# Mutating a minibinder against an Actinomycetes DUF3303 protein

The binder covers a surface of β-strands, loops and short helices on a DUF3303 domain-containing protein from Actinomycetes, where nonpolar side chains mix with exposed backbone groups. It is a 64-residue minibinder with three helices and a short strand. All structures and effects on binding described here are computed, not measured in a laboratory.

Target sequence: MYVVIVAFDLKESGIDFAELRAWVHDRAADDYSRLPGMRFKAWFSDERKRLWGAVYLVESMSSFDRDKIPLLPDGATGPVGTRPTSIMFMELEAFVAGPDGMDGIEELTRQGLSMAGGLS

Starting binder: MEKLSEEKYRELVGIMLEAIDELMEEGESFLPSDELIKILAEMFKEKGENVSEERVVELLQVLA

This is the structural model for those sequences.
């Protein structure tokens, strides 16, 4: 089991954070919520500092069903369009859920999304 | 860059994800993105794919 953290410094990118949020809402949340081998994925940002990223748990990077790997949008640039600033992948040492688990987490997010919670 | 078919795109992403697993099995737990990009391009070549660094950056968008 691995923790993956990816981050993009968007200071020199013209991408609109509204577009990134729309991509998550309209496509990516649904696609990743159905991807076997992914235990969770959370997107994060600091719009003021123009930072975007995701953190997720996977059993292994190659455990995903190739036919279910999300496609990038048409074109060469993908949803973010820039080179990631850092990519970290580390073995998971331990995991706990707090007493509240994941219940109602969509009400606490900026976009109000929890596709996994929406299926419970 | 040249357009890839959906099938080819999925194939290359799959190969890249396997390559990342290989790096982690070899003890790589953290790489700067520039170094990872170069390593992945070399690993693609070893696996019979001529994938530019620019294409690797595009494929890495799947991790976004």
């Amino acid at each position: 089991m691995y923790v993956v953290i990816v981050a993009f410094d968007l200071k020199e990118s013209g991408i609109d954070f509204a577009e990134l949020r729309a991509w998550v809402h309209d496509r990516a949340a649904d696609d990743y919520s159905r991807l076997p081998g992914m235990r969770f994925k959370a997107w994060f940002s600091d719009e003021r500092k123009r930072l975007w990223g995701a953190v997720y748990l996977v059993e292994s990077m190659s455990s995903f069903d190739r036919d279910k790997i999300p496609l990038l949008p048409d074109g060469a640039t993908g949803p973010v369009g820039t080179r990631p600033t850092s990519i970290m992948f580390m073995e998971l040492e331990a995991f706990v859920a707090g007493p509240d688990g994941m219940d109602g987490i969509e009400e606490l997010t900026r976009q109000g999304l929890s596709m996994a919670g929406g299926l419970s | 860059m040249e357009k890839l078919s959906e099938e080819k795109y999925r194939e290359l992403v799959g190969i890249m994800l396997e390559a990342i697993d290989e790096l982690m099995e070899e003890g790589e737990s953290f790489l700067p993105s520039d170094e990872l990009i170069k390593i992945l391009a070399e690993m693609f070549k070893e696996k019979g794919e001529n994938v530019s660094e620019e294409r690797v950056v595009e494929l890495l968008q799947v991790l976004a």

Each mutant is built on, and compared with, the best design so far, called the working design. Residues belong to the binder unless assigned to the target.

## 1. Positions 17 and 57

Glutamate goes in place of Leu17, which rests on target Met61 and Phe64, and tyrosine in place of Val57, which meets target Arg83. The predicted effect is to reduce binding. The mutant cannot be placed reliably on the target. Burying a charge in a nonpolar patch is a plausible cause, though the tyrosine may contribute.

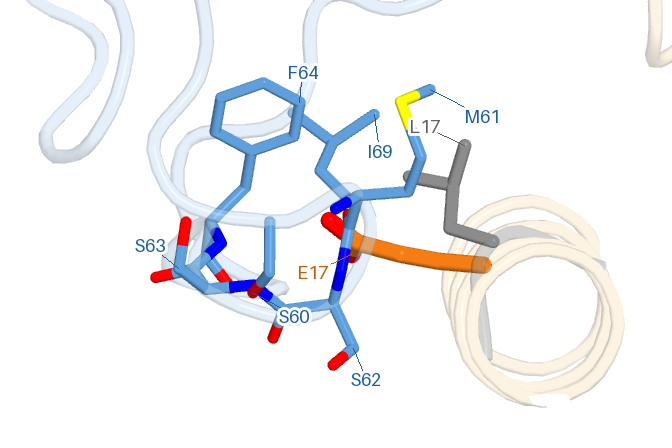
Glutamate in place of Leu17, overlaid on the earlier pose near target Met61 and Phe64, with the old side chain gray, the new one orange and target residues blue. In every panel, a dashed line is a polar contact in that particular model; a bond that most other predictions lack is treated as absent in the text.

## 2. Positions 20 and 33

This mutant has tyrosine in place of Ile20, which contacts target Met61 and Phe89, and tryptophan in place of Ser33, which hydrogen-bonds to the backbone of target Pro84 and Thr85. The pair is predicted to weaken binding. No dependable binding mode emerges, perhaps because one or both rings are too bulky.

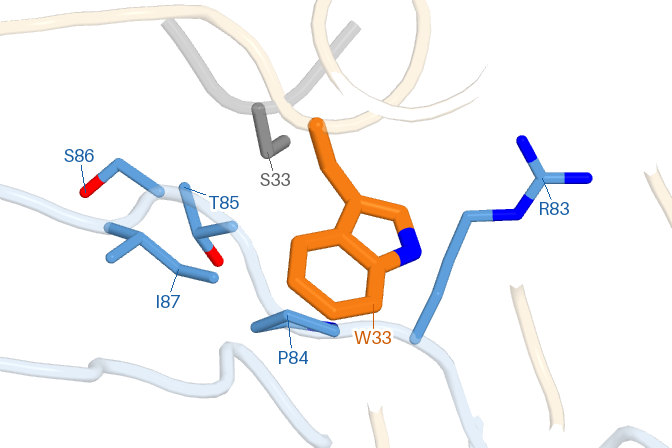
Tryptophan in place of Ser33, with target Arg83 through Ile87.

## 3. Positions 6 and 28

Arginine goes in place of Glu6, which lies against target Leu71, and lysine in place of Glu28, which grazes target Phe89. Judged against the working design, the modelled hold is neither firmer nor looser. Arg6 only brushes the target and Lys28 finds no lasting partner, so neither charge seems important.

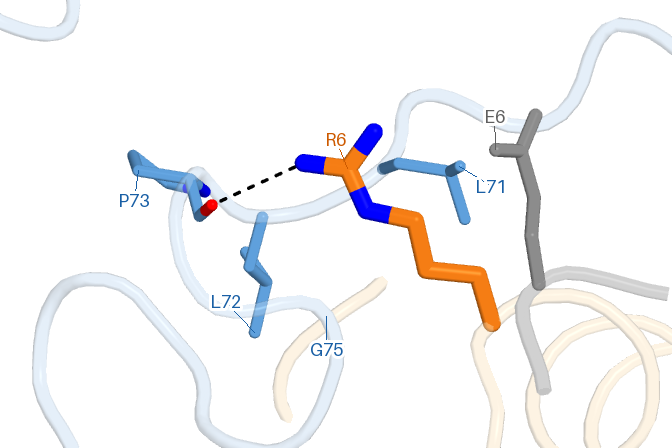
Arginine in place of Glu6, with target Leu71, Leu72 and Pro73.

## 4. Positions 21 and 61

The mutations are tyrosine in place of Asp21, which hydrogen-bonds to target Met61 and Ser62, and leucine in place of Gln61, which bonds to the backbone of target Val80, Gly81 and Thr82. Predicted binding is equivalent. Tyr21 rests on target Met61 and Leu61 reaches target Phe8 and Leu72. This packing, with new backbone bonds to target Phe89 and Met90, may offset the lost polar contacts.

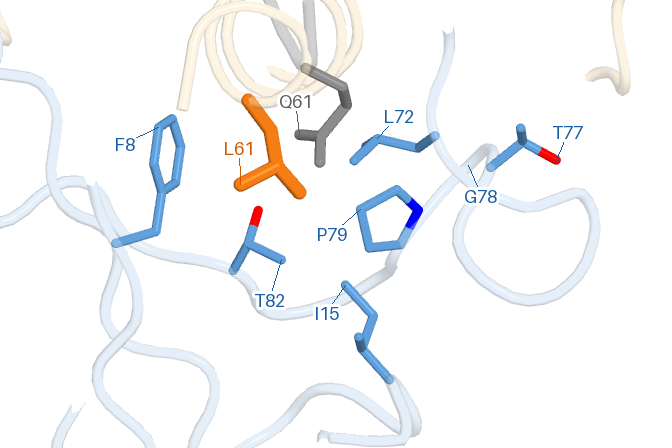
Leucine in place of Gln61, with target Phe8, Leu72 and Thr82.

## 5. Positions 18 and 36

Aspartate stands in place of Glu18, which touches target Ser62, and valine in place of Leu36, which packs against target Ile87 and Phe89. The computed effect on binding is negligible. Asp18 forms a salt bridge with target Arg66 while the shorter Val36 hardly reaches target Ile87, so gain and loss may cancel.

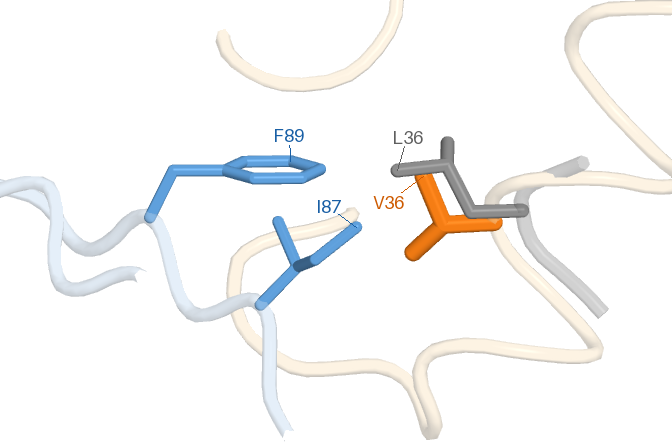
Valine in place of Leu36, with target Ile87 and Phe89.

## 6. Positions 18 and 36, second pairing

Here leucine is in place of Glu18, next to target Ser62, and isoleucine in place of Leu36, next to target Ile87 and Phe89. All told, the mutant is expected to bind no differently. Leu18 only skims the serine and Ile36 keeps the Ile87 contact, suggesting that both positions are tolerant.

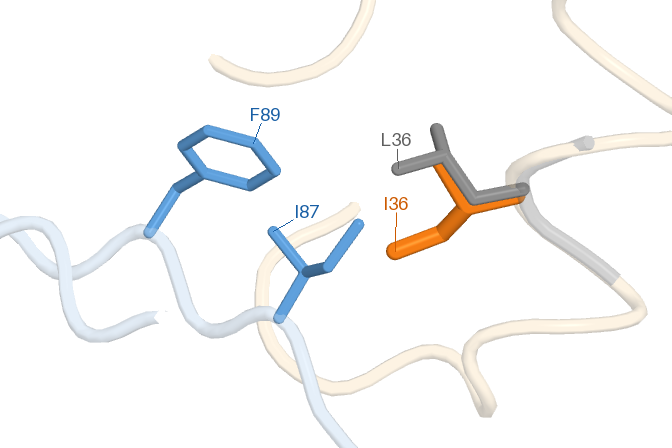
Isoleucine in place of Leu36, with target Ile87 and Phe89.

## 7. Position 9

Valine goes in place of Tyr9, which leans on target Leu72. This does essentially nothing to predicted binding. Val9 contacts target Leu71 instead, so a small nonpolar group apparently serves as well as the ring.

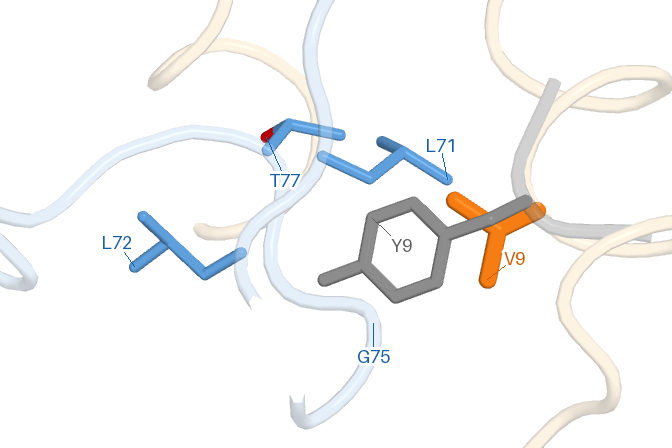
Valine in place of Tyr9, with target Leu71 and Leu72.

## 8. Positions 39 and 61

This mutant has alanine in place of Ile39, which has no consistent target contact, and asparagine in place of Gln61, the partner of the target's Val80–Thr82 backbone. Binding is predicted to stay unchanged. Ala39 also stays clear of the target. Asn61 still bonds to target Gly81 and Thr82 and adds contact with target Phe8, so the shorter amide probably does similar work.

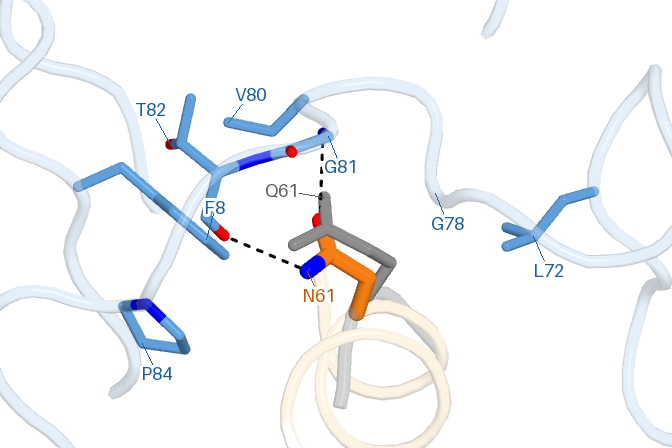
Asparagine in place of Gln61, with target Phe8, Gly81 and Thr82.

## 9. Positions 6 and 20

Isoleucine goes in place of Glu6, beside target Leu71, and phenylalanine in place of Ile20, beside target Met61 and Phe89. The modelled hold matches that of the working design. Both new residues keep the old partners. Position 20 can evidently house a ring, which casts suspicion in mutant 2 on the tryptophan or the tyrosine's hydroxyl.

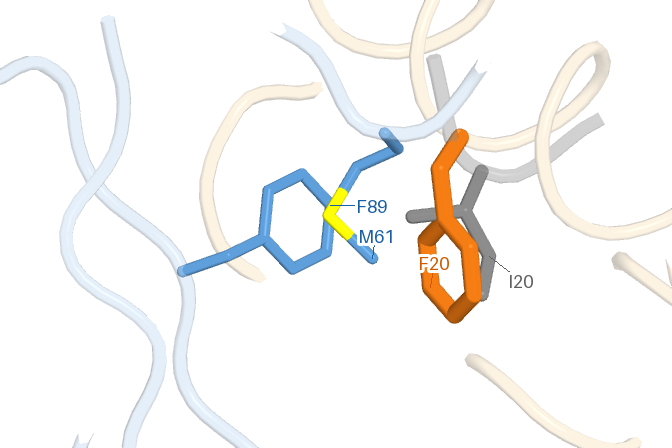
Phenylalanine in place of Ile20, with target Met61 and Phe89.

## 10. Positions 24 and 33

The mutations are isoleucine in place of Met24, which contacts target Tyr2, Met61 and Phe89, and glycine in place of Ser33, which bonds to target Pro84 and Thr85. Predicted binding is far better, and this becomes the working design. Ile24 retains target Tyr2 and Phe89. Gly33 pairs backbone to backbone with target Thr85, as Leu31 now does with target Ile87, and Ser29 gains contact with target Met90. Removing the serine side chain may let the strands close together, although the two mutations cannot be credited separately.

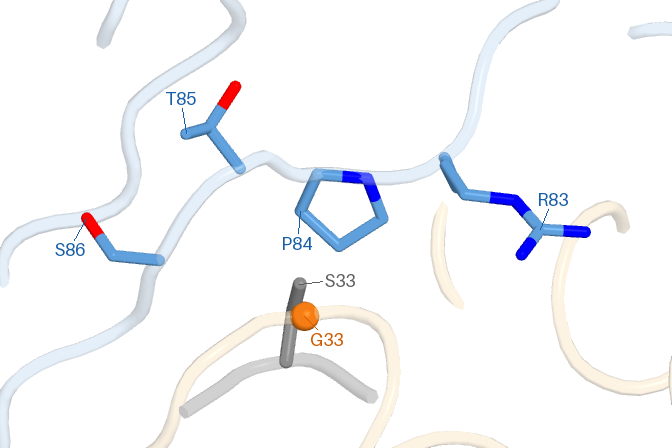
Glycine in place of Ser33, with target Arg83 through Ser86.

## 11. Position 34

Glutamate stands in place of Asp34, which forms a salt bridge with target Arg83. The computed effect is neutral. The bridge persists with some added packing, so either acid seems adequate.

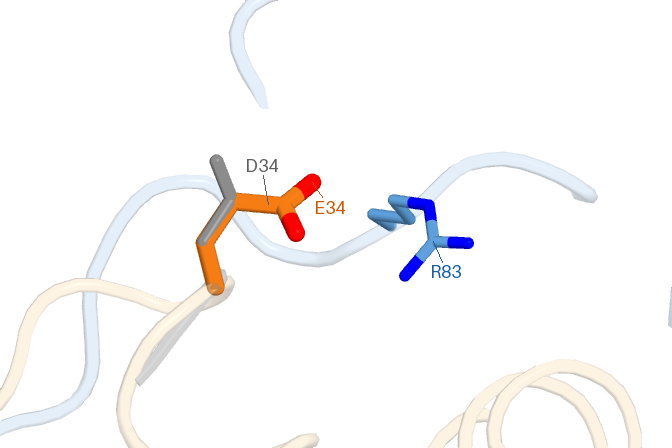
Glutamate in place of Asp34, with target Arg83.

## 12. Position 17

Isoleucine goes in place of Leu17, against target Met61 and Phe64. Overall, the mutant is predicted to bind more weakly. Ile17 keeps both partners, but Asp21, one turn along, loses its bonds to the backbone of target Met61 and Ser62. Branching close to the backbone may shift how the first helix sits.

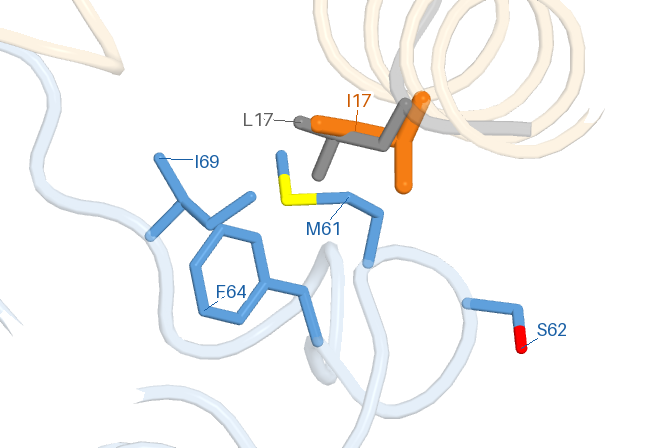
Isoleucine in place of Leu17, with target Met61, Ser62 and Phe64.

## 13. Position 28

This mutant has tyrosine in place of Glu28, a loop residue that grazes target Phe89. The predicted effect is to improve binding, and Tyr28 joins the working design. It touches the target just as lightly, so the contacts do not explain the gain.

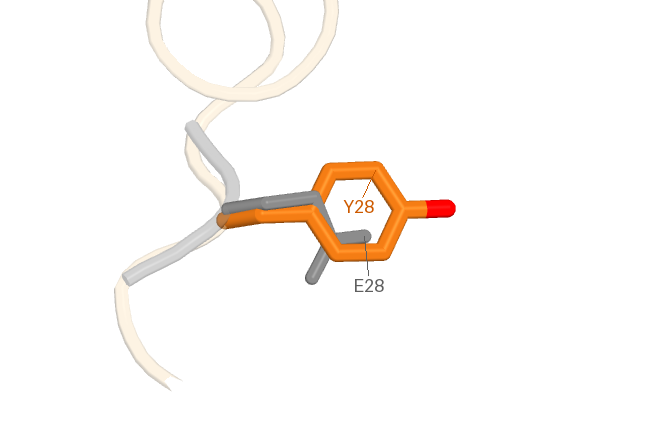
Tyrosine in place of Glu28, with no target residue near enough to be drawn.

## 14. Position 33

Glutamine goes in place of Gly33, whose backbone bonds to target Thr85. The mutation is predicted to weaken binding sharply. Gln33 contacts target Arg83 and Pro84, but the Thr85 bond disappears, as do first-helix contacts with target Arg66, Ile69 and Leu72. Together with the serine and tryptophan results, this suggests that a side chain here obstructs close strand pairing.

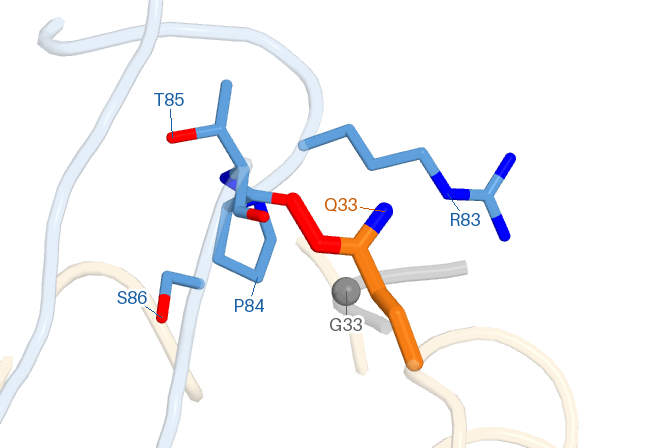
Glutamine in place of Gly33, with target Arg83 through Ser86.

## 15. Positions 28 and 61

Glutamate returns in place of Tyr28, near target Phe89, with phenylalanine in place of Gln61, which bonds to the target's Val80–Thr82 backbone. Against the working design, the modelled hold is much looser. Glu28 has no stable contact. Phe61 trades the hydrogen bonds for a nonpolar pocket that includes target Phe8, Trp52 and Leu72, and the first helix loses contacts. The ring may wedge the binder out of position, but undoing Tyr28 probably costs something too.

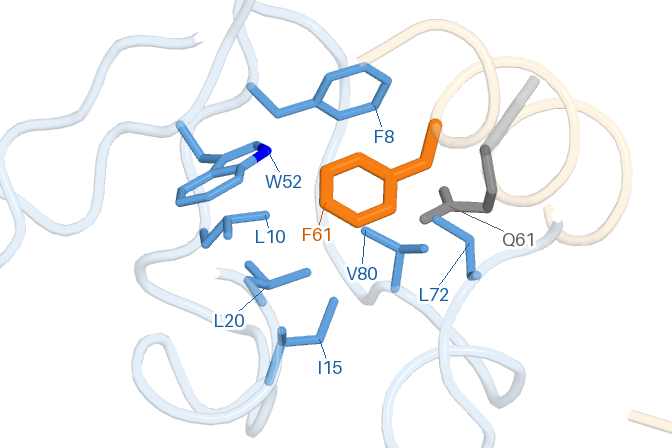
Phenylalanine in place of Gln61, with target Phe8, Trp52 and Leu72.

## 16. Position 29

Isoleucine stands in place of Ser29, which pairs with the backbone of target Phe89 and touches target Met90. Predicted binding is far worse. The backbone bond survives while the Met90 contact goes, which hardly accounts for so large a drop. A bulky, branched residue may strain the loop leading into the strand.

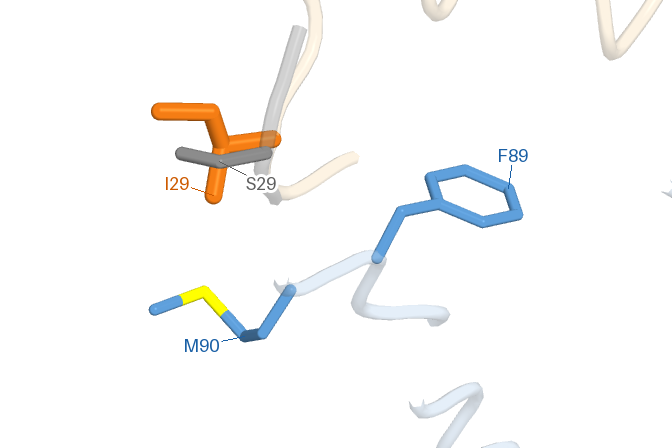
Isoleucine in place of Ser29, with target Phe89 and Met90.

## 17. Positions 20 and 62

The mutations are methionine in place of Ile20, which contacts target Met61 and Phe89, and threonine in place of Val62, whose backbone bonds to target Tyr32. The computed effect is favorable, and both enter the working design. Met20 keeps only target Met61 and Thr62 preserves the bond, while Arg10 gains packing on target Ile69 and Glu18 forms a salt bridge with target Arg66. The first helix may settle better, though either mutation could be responsible.

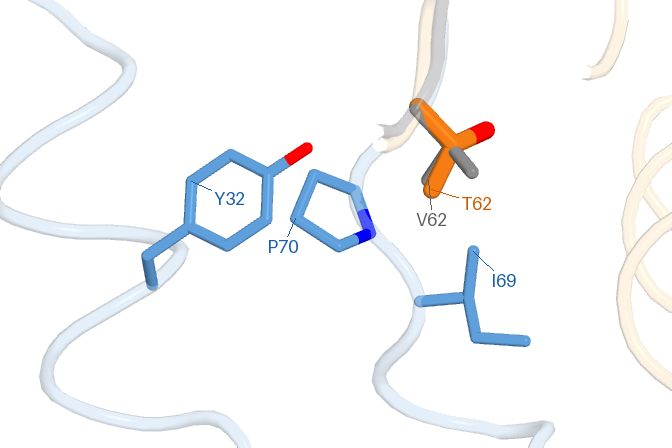
Threonine in place of Val62, with target Tyr32, Ile69 and Pro70.

## 18. Positions 10 and 61

Methionine goes in place of Arg10, which hydrogen-bonds to the backbone of target Asp67 and Ile69, and isoleucine in place of Gln61, bonded to the target's Val80–Thr82 backbone. Taken together, the mutant is expected to bind much more weakly. Met10 touches only target Leu71, Ile61 packs against target Phe8, Leu72 and Thr82, and the Glu18 salt bridge is lost. Because leucine at 61 was tolerated in mutant 4, losing Arg10 may be the larger cost, but this pair cannot settle that.

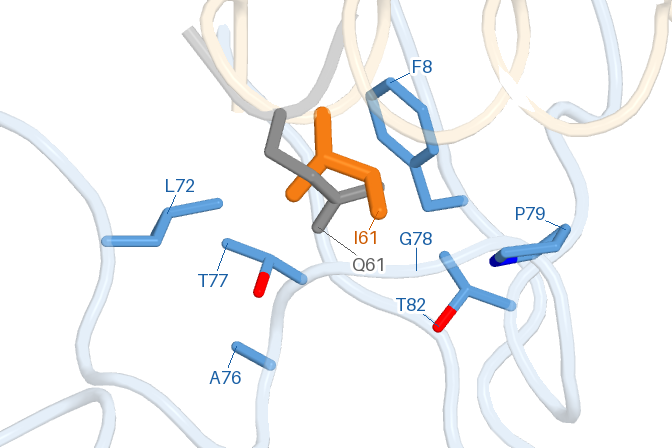
Isoleucine in place of Gln61, with target Phe8, Leu72 and Thr82.

## The final design

The best design is mutant 17, which differs from the start by Met20, Ile24, Tyr28, Gly33 and Thr62. It is predicted to bind far better than the start, with a confidently modelled interface.

Final binder: MEKLSEEKYRELVGIMLEAMDELIEEGYSFLPGDELIKILAEMFKEKGENVSEERVVELLQTLA

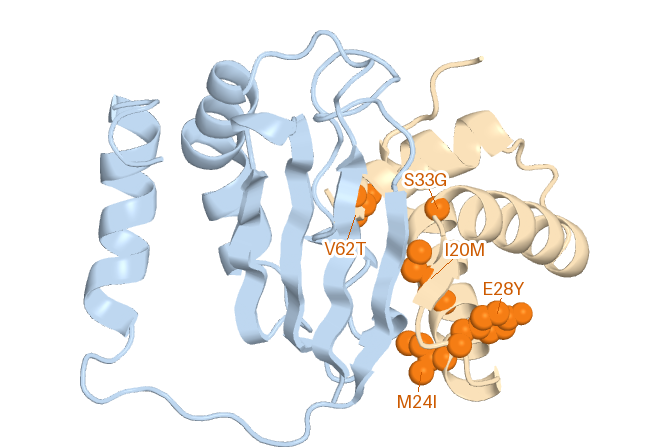
The final complex, with the target pale blue, the binder pale orange and side chains that differ from the start as orange spheres.

## What the target wants

The predictions favor close backbone pairing of binder residues 29, 31 and 33 with target Phe89, Ile87 and Thr85. Glycine suits position 33 and serine position 29, where glutamine and isoleucine, respectively, are the clearest substitutions to avoid.

Along the first helix, they favor nonpolar side chains on target Tyr2, Met61, Phe64 and Phe89: leucine at 17, rather than isoleucine or probably glutamate, with methionine at 20 and isoleucine at 24, each tested only as half of a pair.

The favored polar contacts are arginine at 10 and an amide at 61, both bonded to target backbone, and either acid at 34 facing target Arg83. Phenylalanine or isoleucine at 61 appears risky, although neither was tested alone. Backbone bonds from residues 62 to 64 hold the binder's tail against target Tyr32, Tyr56, Lys41 and Trp43. Tyrosine is preferred at 28 for reasons that remain unclear, while positions 6, 9, 18, 36 and 39 tolerate the substitutions tried.